# Minibinder variants against a Thermoprotei PH domain-containing protein

The target is a PH domain-containing protein from Thermoprotei.

Target sequence: MKVLEKALLLNNNVLEECKVLITDEYIKILLSGRVYFKLLDNRSSLSLIEYKTLSKLRGRTIIIGVNDLIDIKYIRISRISKDVMKIFNDYVGSNTNIYDVYLETKDCTYRFILTQRDMIKLRNYVRKSLHSNK

Starting binder sequence: SSKPIAPPASLSVPDALEPVKFVIRVSLKKGISKELTRENAYNVVRAFIAPSEKDRQEEALRKADELVEKLAAEYAAQ

Predicted complex (target, then binder):
């Protein structure tokens, strides 16, 4: 079992902190309810603003069966804000590459912001799973 | 189940408008234009109310626009 201890699940301008559990049979996303907003501003910069946890969102999980995986795509984020790096500093403790990751499944696509180490873990799992199913 | 639950986005309109209000106030405080403040607010609505909930999303977008106008006017008046 592999664990992505800190990931951000992205929906529009909302990022939610989560933990991702990877097993032989499924991916389990543990949503924390800790939410950040990406704001557009006049200077073409993005600001990340933390918001208090919404109680209805806390403690939710998403389970993705290995047979529901279709594809994974990722793009390195070349200009990452200090605010996003600060979220990951306690997790990795150094400058690391951060990736925008698209996990396509039968029902939907999940978009994550991941550290390079965690992107590689997820990528390797998805690609291995797809080869086994083909 | 073979159908994983997408991130839940379907809050009630009143519940979704609380983070919308917060985003509008922060945007205005940072000097962000009213046009971009409205776009930030609309994106929060879309994140918390799924597009499949057409009537609820449309109501929330209308109320978000009303909040943008109200709060921008309050900020201009100090």

All structures and effects described here are predicted, and none is measured.

## The N-terminal loop and the helices

Problem: How does the binder fare with serine in place of Pro4, in its N-terminal loop, and aspartate in place of Glu39, in its second helix?

Solution: The pair is predicted to be very damaging, so the starting design remains the baseline (the best design so far). Pro4 has no stable target contact, while Glu39 rests against target Leu40. The variant cannot be placed on the target with confidence. A looser loop or a shortened side chain could be responsible, but the two effects cannot be separated.

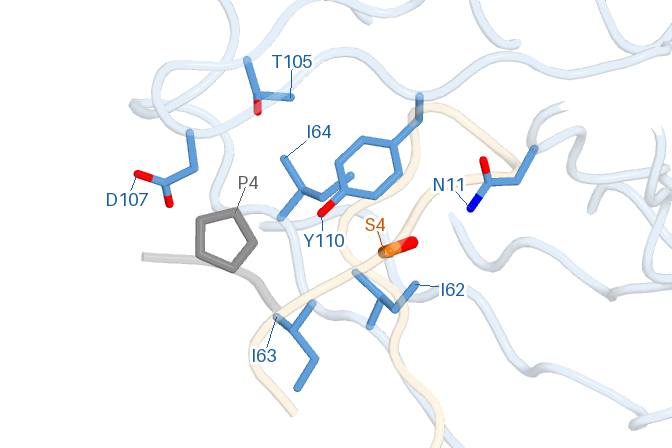
Serine in place of Pro4, overlaid on the baseline pose near target Asn11, Ile62 and Tyr110, with the old side chain gray, the new one orange and target residues blue. Only one of the repeated predictions is pictured each time, with dashes for its possible hydrogen bonds; the text counts only contacts that most of the models share.

Problem: What follows from leucine in place of Pro19 and alanine in place of Val26, both in the binder's first helix?

Solution: Predicted affinity rises, and this variant becomes the baseline. Leu19 lies against target Phe37 and Tyr51, as proline does, while Ala26 only grazes target Leu39 and Ile49. The binder's N-terminal loop gains contacts with target Tyr102, Lys106 and Thr109, though a few are lost elsewhere. Leucine suits both a helix and an aromatic surface, but neither substitution can be credited alone.

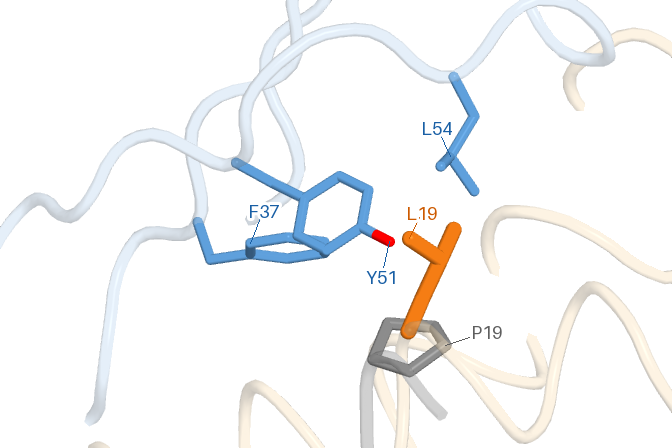
Leucine in place of Pro19, beside target Phe37, Tyr51 and Leu54.

Problem: What happens with serine in place of Asp15, in the binder's first helix?

Solution: The substitution is predicted to be tolerated, with no real gain, so the baseline stands. Asp15 forms a salt bridge with target Lys56, which the short, neutral serine hardly reaches. Binder Glu18 takes over the salt bridge, which may explain why the loss costs so little.

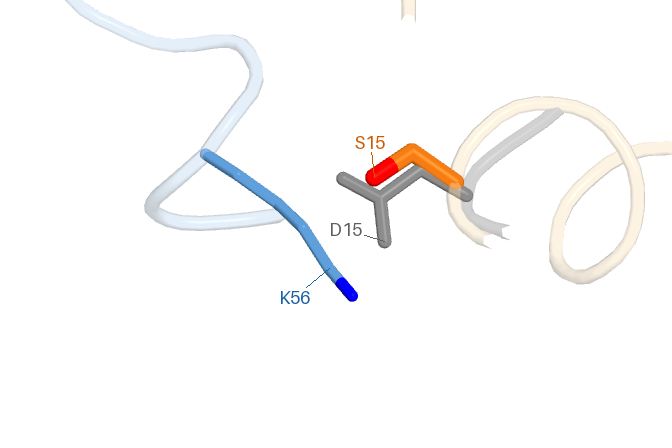
Serine in place of Asp15, near target Lys56.

## The second helix

Problem: What is the effect of tyrosine in place of the binder's Phe48?

Solution: Computed binding is about level, and phenylalanine stays. Phe48 contacts target Val14 and Val35, whereas tyrosine keeps only Val14. The ring presumably continues to cover this hydrophobic spot, and the added hydroxyl brings no evident benefit.

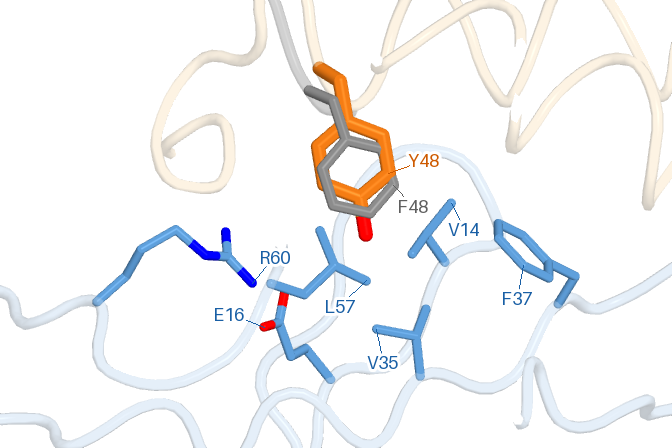
Tyrosine in place of Phe48, among target Val14, Val35, Phe37 and Leu57.

Problem: How does isoleucine in place of the binder's Arg46 compare?

Solution: It is inferior by the score and is dropped. Arg46 lies along target Asn12, but isoleucine scarcely meets it, and binder Asn43 loses its contact with Asn12 too. A long side chain with a polar tip probably suits this polar target loop better than a short, branched hydrocarbon.

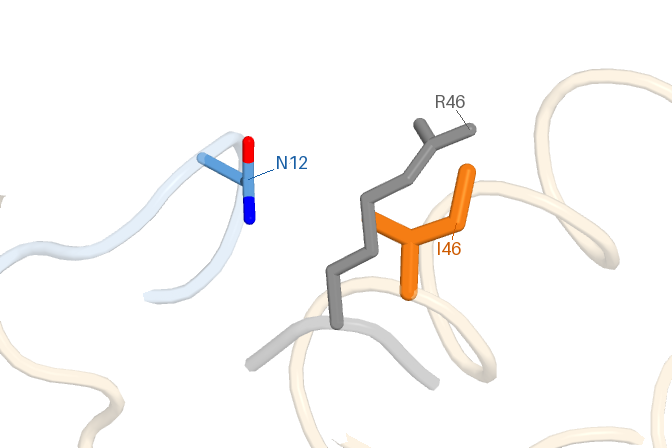
Isoleucine in place of Arg46, next to target Asn12.

## The binder's loops

Problem: What comes of glutamate in place of Lys3, near the binder's N terminus, with arginine in place of Ser33, between its helices?

Solution: Predicted affinity hardly moves, so the baseline is retained. Lys3 contacts target Cys108 and forms hydrogen bonds with Lys106 and Thr109. Glu3 only brushes Cys108 and Thr109, and binder Ile5 loses its packing as well. Arg33 preserves the backbone hydrogen bond to target Asn42, which needs no particular side chain. The contacts do not show why the looser N terminus costs so little.

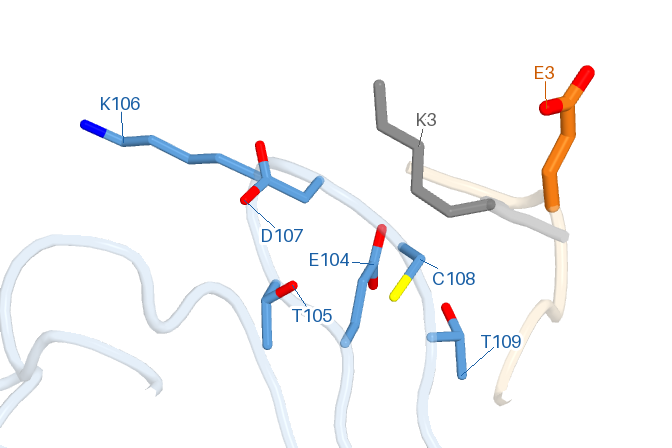
Glutamate in place of Lys3, near target Lys106, Cys108 and Thr109.

Problem: How does the binder respond to glutamine in place of Ile32, between the helices, and valine in place of Phe48, in the second helix?

Solution: The modelled interface deteriorates sharply, and neither substitution is kept. Gln32 trades isoleucine's packing against target Leu39 and Asp41 for a hydrogen bond to the backbone of target Leu40. Val48 makes no lasting contact, where phenylalanine reaches target Val14 and Val35. New contacts with target Asn13 apparently cannot offset the hydrophobic packing lost at both sites, though each site's share is unclear.

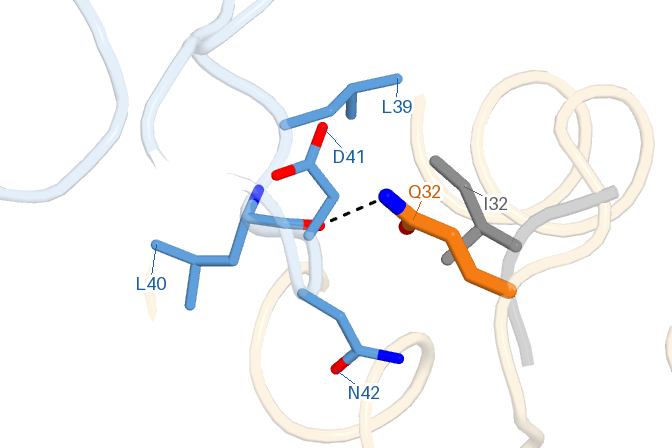
Glutamine in place of Ile32, beside target Leu39, Leu40, Asp41 and Asn42.

Problem: What does leucine in place of Pro8 do in the binder's N-terminal loop?

Solution: Computed binding goes up, and Leu8 joins the baseline. Proline only skims target Asn11, whereas leucine settles against target Leu9, Leu10, Asn11 and Val14. The backbone of binder Ile5 also gains a hydrogen bond to Asn11. The longer nonpolar side chain seems to fill a largely hydrophobic patch that proline leaves open.

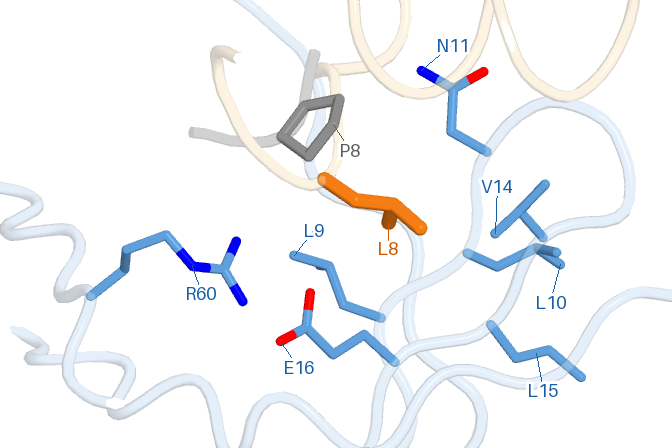
Leucine in place of Pro8, among target Leu9, Leu10, Asn11 and Val14.

## The helices and their connecting loop

Problem: What results from alanine in place of Phe22 and leucine in place of Ala26, in the binder's first helix?

Solution: Predicted affinity falls, and the baseline keeps Phe22 and Ala26. The phenylalanine ring spans target Phe37, Ile49, Glu50 and Tyr51, while alanine retains just a faint contact with Ile49. Leu26 adds packing against target Leu39, Ser47 and Ile49, but binder Leu19 loses Phe37. Bulk at 26 probably cannot replace the ring, although neither substitution is tested alone.

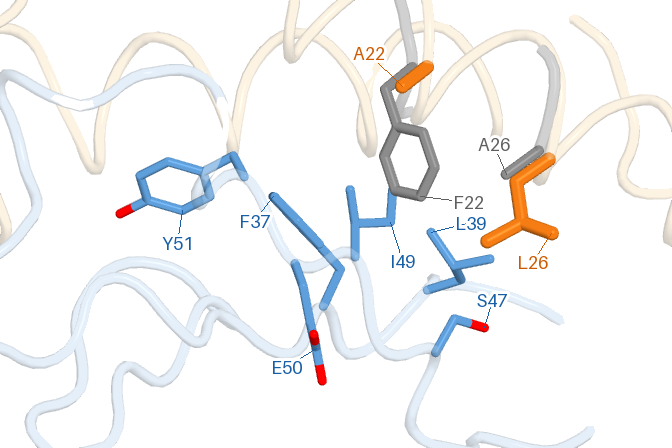
Alanine in place of Phe22 and leucine in place of Ala26, facing target Phe37, Leu39, Ile49 and Tyr51.

Problem: What is the outcome of leucine in place of Val44, in the binder's second helix?

Solution: The substitution is predicted to be damaging and is discarded. Both side chains rest on target Phe37, so the contacts do not explain the result. The larger leucine may simply fit the space less well.

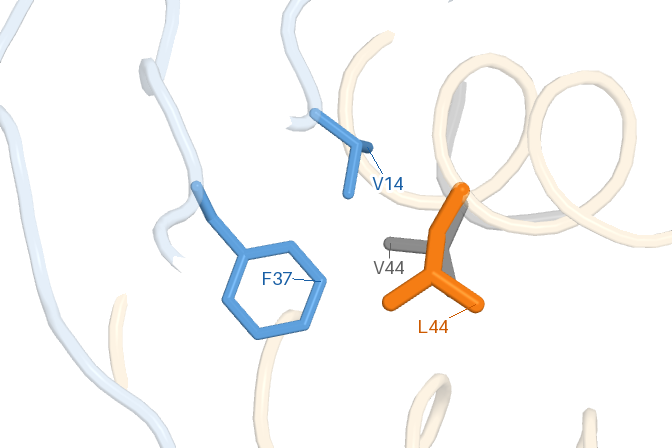
Leucine in place of Val44, near target Val14 and Phe37.

Problem: How does arginine in place of Asn43 fare in the same helix?

Solution: The modelled interface is about as good as before, and Asn43 is retained. Arginine keeps asparagine's contact with target Asn12 and extends to target Leu40, but binder Arg46 loses its contact with Asn12. The gain and loss may cancel.

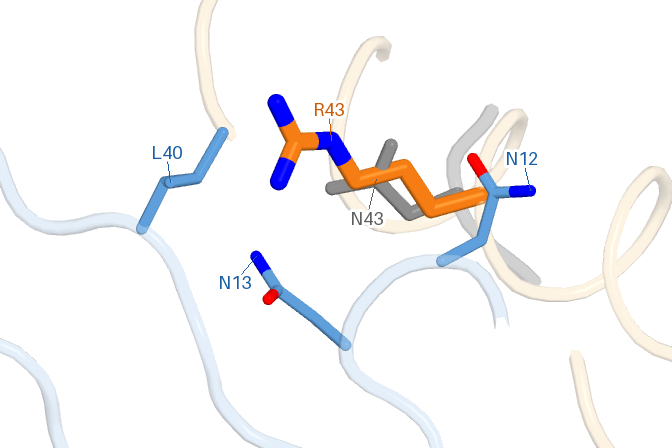
Arginine in place of Asn43, beside target Asn12, Asn13 and Leu40.

Problem: What does glutamine in place of the binder's Ile32 do on its own?

Solution: Computed binding goes down, so Ile32 stays. Glutamine again exchanges packing against target Leu39 and Asp41 for a hydrogen bond to the target Leu40 backbone. Binder Gly31 and Ser33 also lose their backbone hydrogen bonds to target Asn42, suggesting that isoleucine helps seat the whole loop. The steeper predicted drop when Val48 is also present hints that losing Phe48 matters too, although the baselines differ.

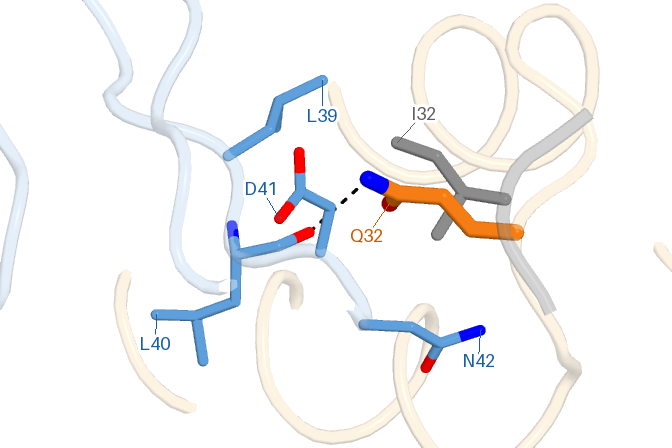
Glutamine alone in place of Ile32, near target Leu39, Leu40, Asp41 and Asn42.

Problem: What follows from leucine in place of Asn40, in the binder's second helix?

Solution: The variant is far inferior by the score and is set aside. Asn40 nestles against target Leu39 and Leu40 and forms a hydrogen bond to the latter's backbone. Leucine, whose side chain cannot make that bond, contacts only target Asn13. The binder's connecting loop also loses contacts with target Asp41 and Asn42. Despite its hydrophobic neighbours, this position appears to need a polar group for the target backbone.

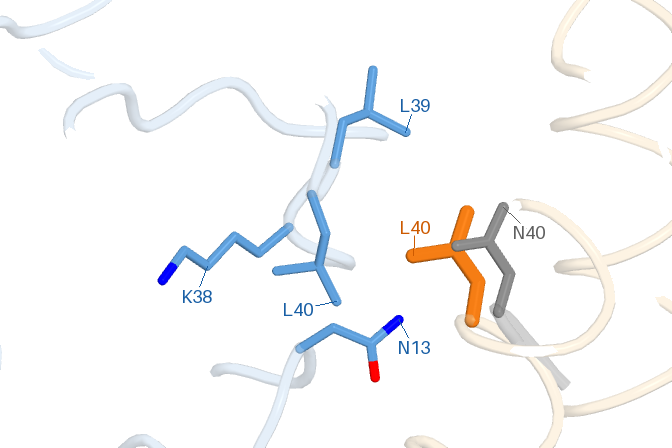
Leucine in place of binder Asn40, near target Asn13, Lys38, Leu39 and Leu40.

## The first helix and the loop before it

Problem: What happens with tyrosine in place of Phe22 and arginine in place of Lys30, both in the binder's first helix?

Solution: The pair is predicted to be tolerated but offers no advantage, leaving the baseline unchanged. Tyr22 keeps phenylalanine's contacts with target Phe37, Ile49, Glu50 and Tyr51, and adds a hydrogen bond to the Glu50 backbone. Arg30 has only glancing contacts where lysine rests on target Leu39 and Ser47. Either both changes are minor or they offset each other.

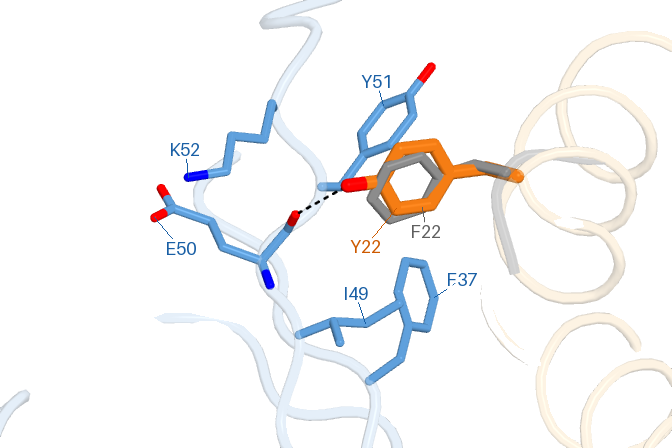
Tyrosine in place of Phe22, facing target Phe37, Ile49, Glu50 and Tyr51.

Problem: What is the effect of valine in place of the binder's Ala16, in the same helix?

Solution: The substitution is predicted to be advantageous and enters the baseline. Neither residue touches the target consistently, and the only contact change is that binder Phe48 loses target Val35. The contacts therefore leave the gain unexplained, though altered packing within the binder is one possibility.

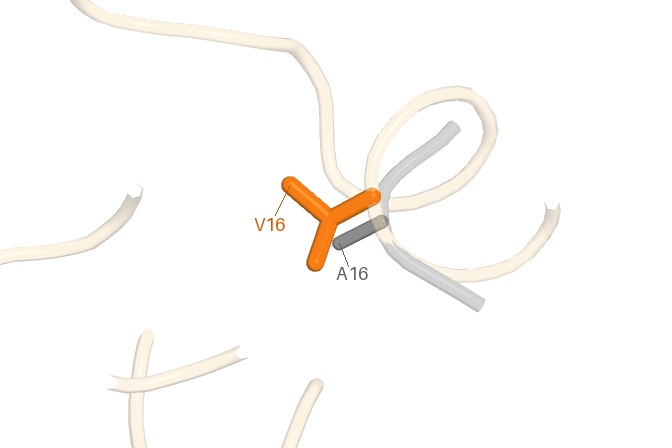
Valine in place of Ala16, with no target residue close enough to be shown.

Problem: How does glutamine in place of Leu8 fare in the binder's N-terminal loop?

Solution: The modelled interface deteriorates, and Leu8 is kept. Glutamine still contacts target Leu9, Asn11 and Val14, and adds hydrogen bonds to the backbones of Leu9 and Val14. However, it loses the packing against target Leu10 and the backbone hydrogen bond to target Arg60, while binder Asn43 and Arg46 lose target Asn12. Taken with the proline result, this suggests that the patch prefers a side chain with both reach and nonpolar character.

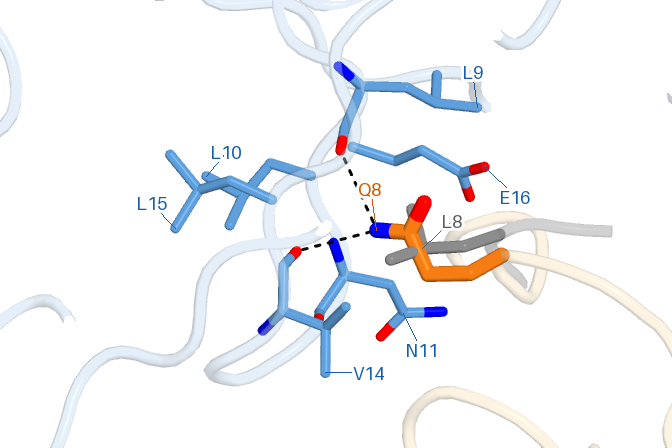
Glutamine in place of Leu8, among target Leu9, Leu10, Asn11 and Val14.

## The whole interface

The best design carries leucine in place of Pro8, valine in place of Ala16, leucine in place of Pro19 and alanine in place of Val26. It is far superior to the starting design by the score, and its interface is predicted with confidence.

Final binder sequence: SSKPIAPLASLSVPDVLELVKFVIRASLKKGISKELTRENAYNVVRAFIAPSEKDRQEEALRKADELVEKLAAEYAAQ

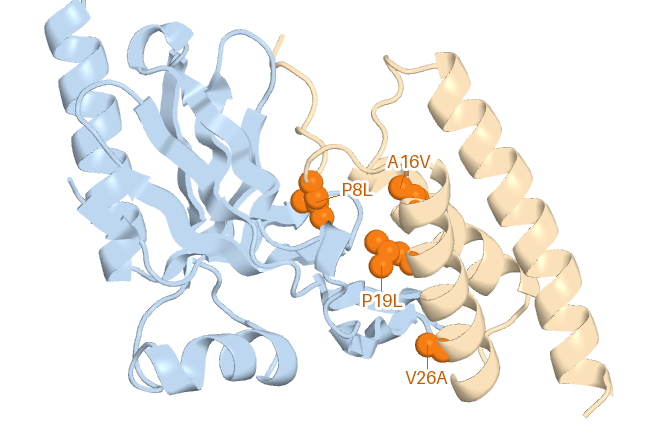
The final complex, with the target pale blue, the binder pale orange and the side chains that differ from the start shown as orange spheres.

The predictions favor hydrophobic coverage of the target's strands. That means leucine at binder position 8 against target Leu9, Leu10 and Val14, an aromatic ring at 22 over target Phe37, Ile49 and Tyr51, and probably another at 48 against target Val14. Around target Phe37 they favor valine at binder position 44 and leucine at 19, the latter tested only together with Ala26. Val16 is also favored, without any direct contact.

Along target residues 39 to 42, the predictions favor binder Ile32 for packing and binder Asn40 for its hydrogen bond to the target backbone. Beside target Asn12, they prefer a long polar residue such as binder Arg46. Binder positions 3, 15, 30, 33 and 43 appear more forgiving.

The predictions weigh against glutamine at binder position 8 or 32, leucine at 40 or 44, and isoleucine at 46. Paired substitutions also give reason to avoid shrinking the rings at 22 and 48 or combining Ser4 with Asp39. On this target, an added hydrogen bond does not appear to repay lost hydrophobic packing.